# A nanobody against the sulfur carrier protein ThiS

The binder covers a patch of ThiS, a small sulfur carrier from a Pseudomonadota bacterium, that comprises one face of a helix, the loop after it and parts of neighbouring strands. The surface mixes hydrophobic side chains with backbone groups available for hydrogen bonding.

Target sequence: MITVKVNDEAVEVRGNCSIADALILWGYRSVSIAVAINNEFVPRSTYGQHILLANDCVDIVTPVQGG

Starting nanobody: QVQLVESGGGLVQAGGSLRLSCAASGLISSIAVVGWFRQAPGKEREFVAAIAETGITFYADSVKGRFTISRDNSKNTQYLQMNSLKPEDTAVYYCAARRFRLGGPPPQYDYWGQGTQVTVSS

This is the structural model for those sequences.
Amino acid sequence: MITVKVNDEAVEVRGNCSIADALILWGYRSVSIAVAINNEFVPRSTYGQHILLANDCVDIVTPVQGG
Amino acid sequence: QVQLVESGGGLVQAGGSLRLSCAASGLISSIAVVGWFRQAPGKEREFVAAIAETGITFYADSVKGRFTISRDNSKNTQYLQMNSLKPEDTAVYYCAARRFRLGGPPPQYDYWGQGTQVTVSS
């Protein structure tokens, strides 16, 4: 188990857990959100390969929709 | 406004098998993940397994290869097939469910059953 911060809340995840898998377990639909790790947005195409690391700061945001 | 009811617990000898069921009712379409937790006396509740609405499954390392989670959408029921049971699997098993989220902090599980006892004797 490792600990990450998600929107300022400590969350435990197992080691070797990708962003894609974490989003599913947390109940987010990846198409309706964007993810930043340590203040850098992560390309959606890489969610399946990006492994979360201990003490990562994860921000889950809803994209702003224009008119 | 989801209710979860567990069944299938009981006493079994080591090496045996049990299948737990979790029937869900209420606002089922809002559920993203259904899973199982367990709590042994004097220990913290721990994650066992989960299945997402997409069909993707997740397992704790301690049960991987022995337990299989599945669901039957026609009955709004998910199952935990527990094989090769060990005395250390003895615990109260809780069904839990997590709603879909649009954003915000990661959720705790939103809904919990009352639990079913599993006892594995040596």

Numbering runs sequentially along each chain, without an antibody scheme. All structures and binding outcomes here are computational estimates, and none has been measured.

Initially, the nanobody's CDR1 and CDR2 rest on the helix around target Leu25, while CDR3 reaches across target Trp26 to Arg29 and on to the strands. Each candidate changes the baseline, the best design so far, and is compared with it.

## The tip of CDR3

Changing glycine 104 to histidine is predicted to impair binding. The glycine backbone hydrogen-bonds to target Asn7 and Tyr28, whereas the candidate cannot be placed reliably. The loop, in this sequence context, may not accommodate the ring, and the baseline stands.

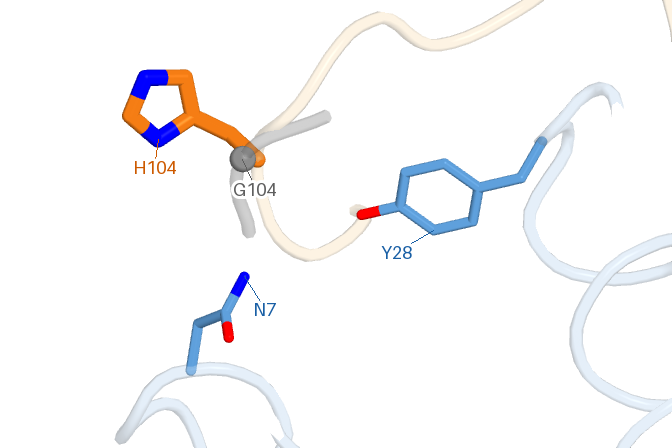
Glycine 104 to histidine near target Asn7 and Tyr28, with the old residue gray, the new one orange and the target's residues blue. The close-ups each come from a single predicted structure, whose polar contacts are dashed; a bond that most other predictions lack is treated as absent in the text.

Proline 105 to aspartate is predicted to improve binding and becomes the baseline. The backbone here keeps its hydrogen bond to target Tyr28 and adds one to Asn7. Nearby, binder Gly104 gives up Tyr28 and pairs with the backbone of target Ile60, binder Gly103 bonds to target Thr62, and binder Pro107 gains packing on target Val6. Removing the proline ring plausibly lets the loop settle differently.

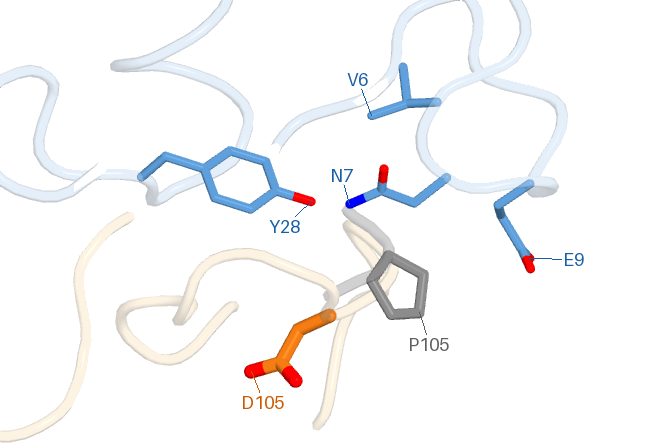
Proline 105 to aspartate, with target Val6, Asn7, Glu9 and Tyr28.

## CDR2 and the flanks of CDR3

Phenylalanine 58 to leucine, together with leucine 102 to proline, leaves predicted binding about the same, so neither is kept. In CDR2, Leu58 still lies against target Leu25 but trades Asp21 for Arg14, and binder Ile56 picks up Asp21. Position 102 only grazes the target either way, while binder Arg101 loses its packing on target Gly27. Gains and losses may cancel.

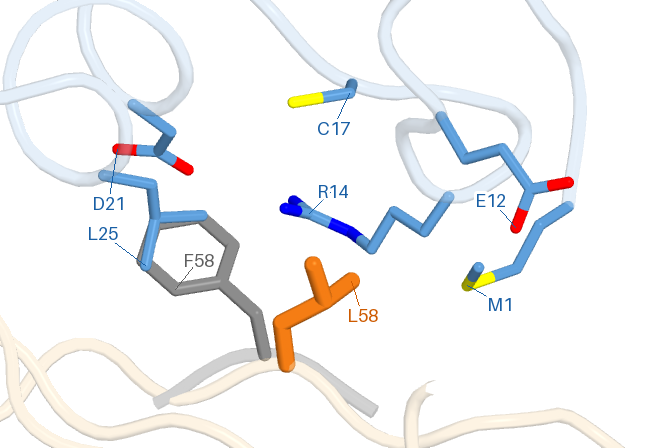
Phenylalanine 58 to leucine, with target Arg14, Asp21 and Leu25.

With glycine 103 to threonine and proline 107 to leucine, the nanobody is far less likely to bind, by the model. In the baseline, Gly103 bonds to target Thr62 and Pro107 nestles against target Val6, Val11, Trp26 and Tyr28. The candidate has no dependable pose and is dropped, and this pair alone cannot show which change is responsible.

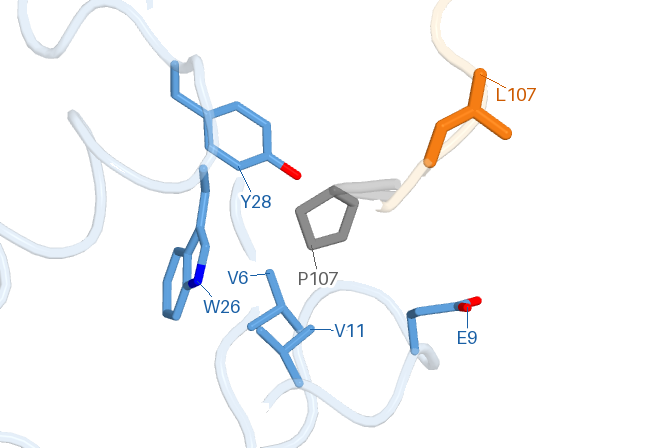
Proline 107 to leucine, laid onto the earlier design's pose, with target Val6, Val11, Trp26 and Tyr28.

Phenylalanine 100 to tryptophan makes no appreciable difference by the score. Both rings lie against target Arg29, a natural partner for an aromatic face. The larger ring finds no additional partner, and phenylalanine stays.

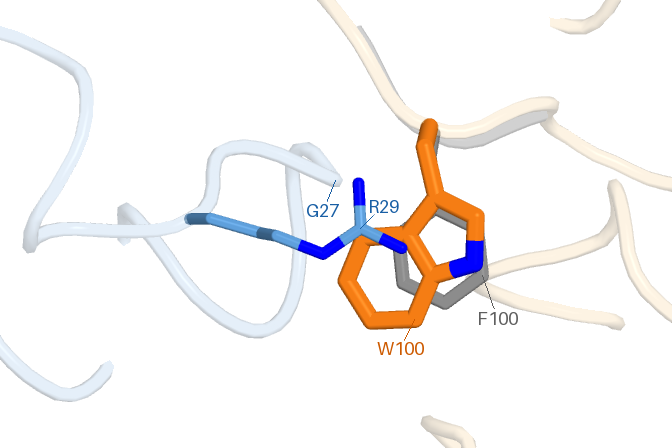
Phenylalanine 100 to tryptophan, with target Gly27 and Arg29.

## CDR3 along the strands

Glycine 104 to leucine is predicted to diminish binding and is set aside. The glycine pairs backbone to backbone with target Ile60, but the leucine candidate's placement is uncertain. A bulky side chain may disturb that pairing in the loop as it stands.

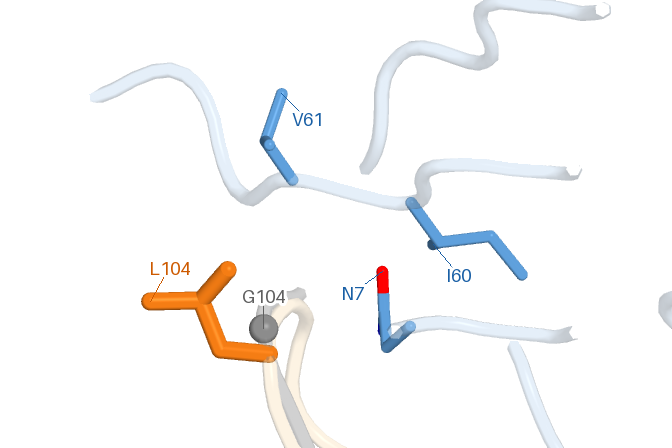
Glycine 104 to leucine, with target Asn7, Ile60 and Val61.

Proline 107 to leucine, now alone, is far inferior by the score and is not kept. The proline's fit against target Val6, Val11, Trp26 and Tyr28 gives way to an unreliable pose. Leucine is also hydrophobic, so the proline's compact shape or backbone restraint probably matters. This change could account for the earlier paired result, leaving the effect of threonine 103 unknown.

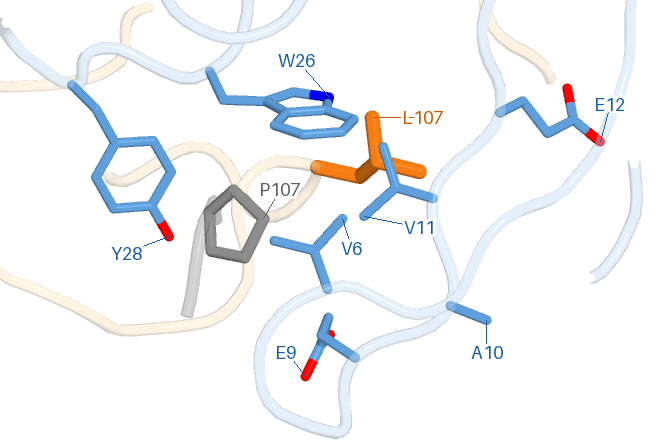
Proline 107 to leucine, laid onto the earlier design's pose, with target Val6, Glu9, Val11, Trp26 and Tyr28.

Next door, proline 106 to isoleucine is predicted to boost binding and is carried forward. By now the proline only brushes target Asn7, Glu9 and Tyr28, whereas isoleucine packs against Glu9, perhaps along the nonpolar part of its side chain. That contact may outweigh the lost hydrogen bond between binder Gly103 and target Thr62.

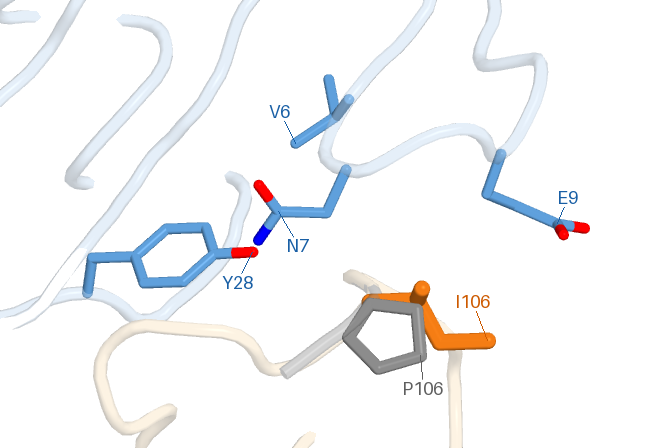
Proline 106 to isoleucine, with target Val6, Asn7, Glu9 and Tyr28.

Proline 107 to isoleucine is predicted to impair binding severely, and the proline remains. It sits on target Val6, Val11 and Trp26, while the candidate yields no trustworthy pose. As with leucine, hydrophobicity appears insufficient without the ring.

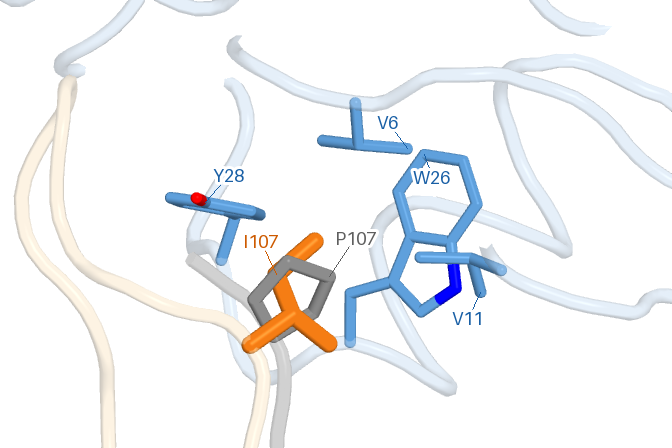
Proline 107 to isoleucine, with target Val6, Val11, Trp26 and Tyr28.

Combining leucine 102 to lysine with tyrosine 109 to threonine gives a candidate far inferior by the score, and both are discarded. Leu102 only skims target Tyr28 and Ile33, and Tyr109 scarcely reaches target Leu25. These slight contacts do not explain why the candidate lacks a reliable pose, and neither change can be singled out.

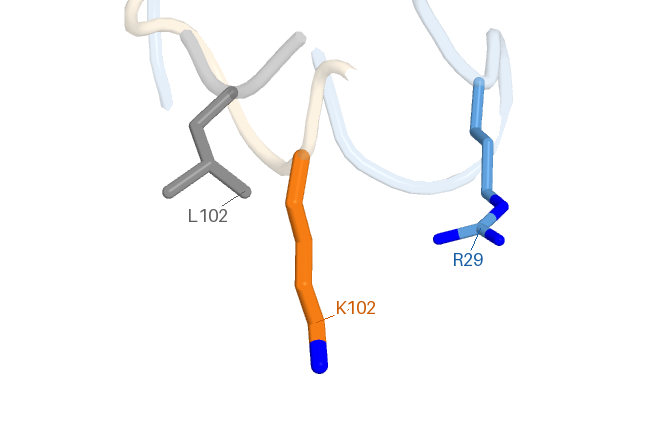
Leucine 102 to lysine, laid onto the earlier design's pose, with target Arg29.

Aspartate 105 to isoleucine is predicted to diminish binding sharply, so aspartate is retained. The backbone hydrogen bond to target Tyr28 survives but the one to Asn7 goes, even as binder Gly103 regains target Thr62. Since proline also lacks the Asn7 bond, aspartate may favor a backbone shape that reaches both partners.

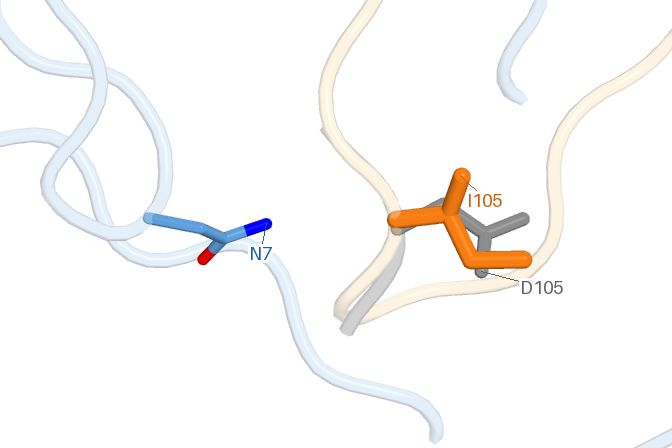
Aspartate 105 to isoleucine, with target Asn7.

## The helix and the loop after it

In CDR2, alanine 52 to methionine makes the nanobody much less likely to bind, by the model, and is rejected. Alanine makes only glancing contact with target Ile24, and the candidate cannot be positioned with confidence. There may be too little room beside the helix for a long side chain.

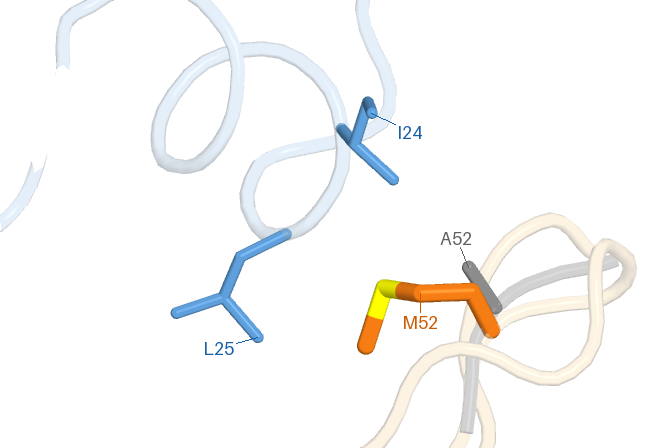
Alanine 52 to methionine, with target Ile24 and Leu25.

Arginine 101 to lysine is superior by the score and joins the baseline. Both residues pair with the backbone of target Gly27 and pack against Gly27 and Tyr28. The visible difference lies elsewhere, as binder Pro107 regains contact with target Tyr28. The slimmer lysine may let the loop seat better, though the contacts offer little explanation.

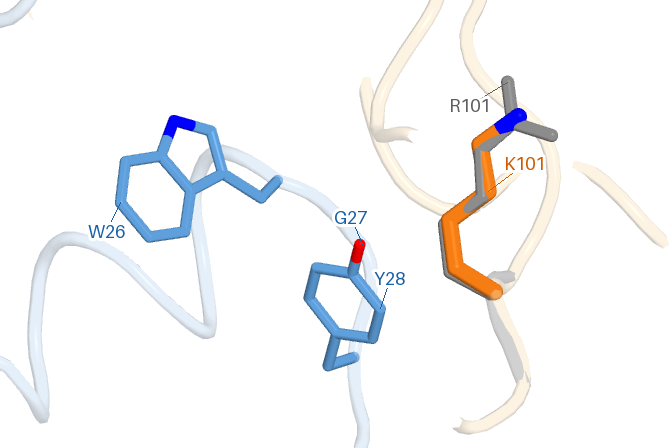
Arginine 101 to lysine, with target Trp26, Gly27 and Tyr28.

Isoleucine 56 to tyrosine is predicted to impair binding greatly and is not adopted. Isoleucine makes an aliphatic contact with target Ile24, while the tyrosine candidate has no credible pose. As at position 52, extra bulk may crowd the helix.

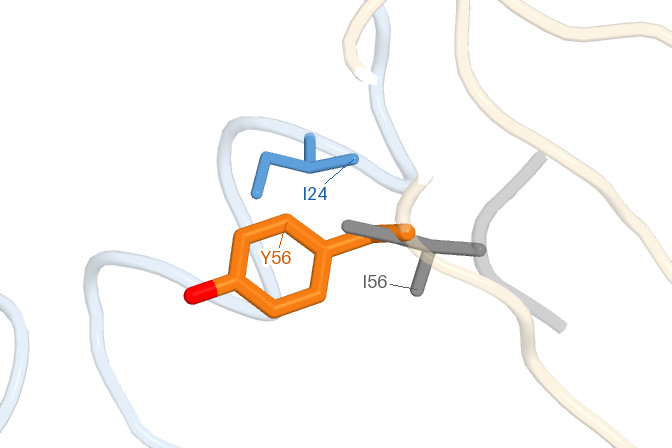
Isoleucine 56 to tyrosine, with target Ile24.

## CDR3 beside the target's C-terminal strand

Glycine 103 to alanine with glycine 104 to histidine is predicted to improve binding, and both enter the baseline. Where Gly103 only grazes the strand, alanine packs on target Val61 and Thr62. His104 keeps the backbone pairing with target Ile60, adds a backbone hydrogen bond to Asn7, packs on Val61 and hydrogen-bonds to both the backbone and side chain of Thr62. Binder Pro107 loses touch with target Val11.

Histidine suits a site offering both polar and nonpolar partners, yet the same change is predicted to impair binding in the starting design. Ala103, the intervening changes or both may make the difference, so neither new residue earns the credit alone.

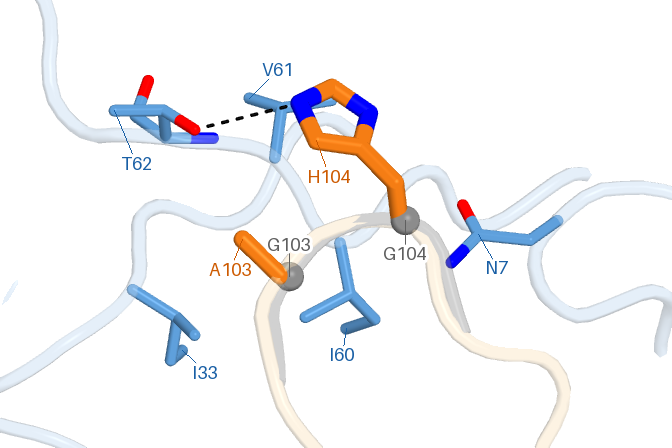
Glycine 103 to alanine and glycine 104 to histidine, with target Asn7, Ile60, Val61 and Thr62.

Lysine 101 to tyrosine, paired with alanine 103 to glycine, is far inferior by the score, and the baseline holds. Lys101 lies along target Gly27 and Tyr28, and Ala103 on target Val61 and Thr62, but the candidate has no dependable pose. The ring may fit poorly, or losing the methyl group may loosen the loop, and the two effects cannot be separated.

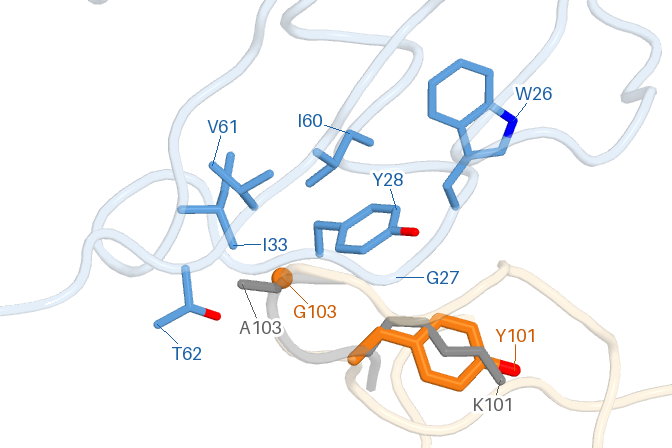
Lysine 101 to tyrosine and alanine 103 to glycine, with target Gly27, Tyr28, Val61 and Thr62.

## The whole interface

The best design carries Lys101, Ala103, His104, Asp105 and Ile106, all in CDR3. It is far superior to the start by the score, and its interface is modelled with confidence.

Final nanobody: QVQLVESGGGLVQAGGSLRLSCAASGLISSIAVVGWFRQAPGKEREFVAAIAETGITFYADSVKGRFTISRDNSKNTQYLQMNSLKPEDTAVYYCAARRFKLAHDIPQYDYWGQGTQVTVSS

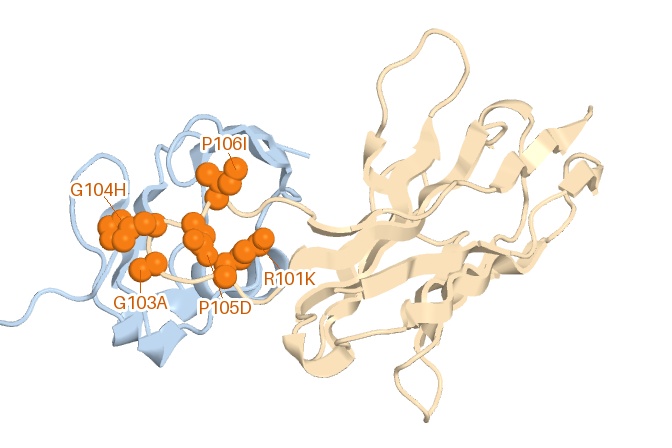
The final complex, with the target pale blue, the binder pale orange and the side chains that differ from the start as orange spheres.

At the target's helix, the predictions favor modest hydrophobic packing, with binder Val33 and Phe58 on target Leu25 and binder Ile56 on target Ile24. Binder Arg98 bonds to the Leu25 backbone and lies against target Trp26. Along the following loop, they favor lysine at binder position 101, against target Gly27 and Tyr28, and accept either phenylalanine or tryptophan at 100, against target Arg29.

At the strands, they favor a CDR3 whose backbone bonds to target Asn7, Tyr28 and Ile60. That loop has alanine and histidine together at 103 and 104 beside target Val61 and Thr62, aspartate at 105, isoleucine at 106 against target Glu9, and proline at 107 against target Val6, Trp26 and Tyr28. The predictions argue against extra bulk at binder positions 52 and 56, isoleucine at 105, branched aliphatic replacements for Pro107, and enlarging position 104 without regard to the loop around it.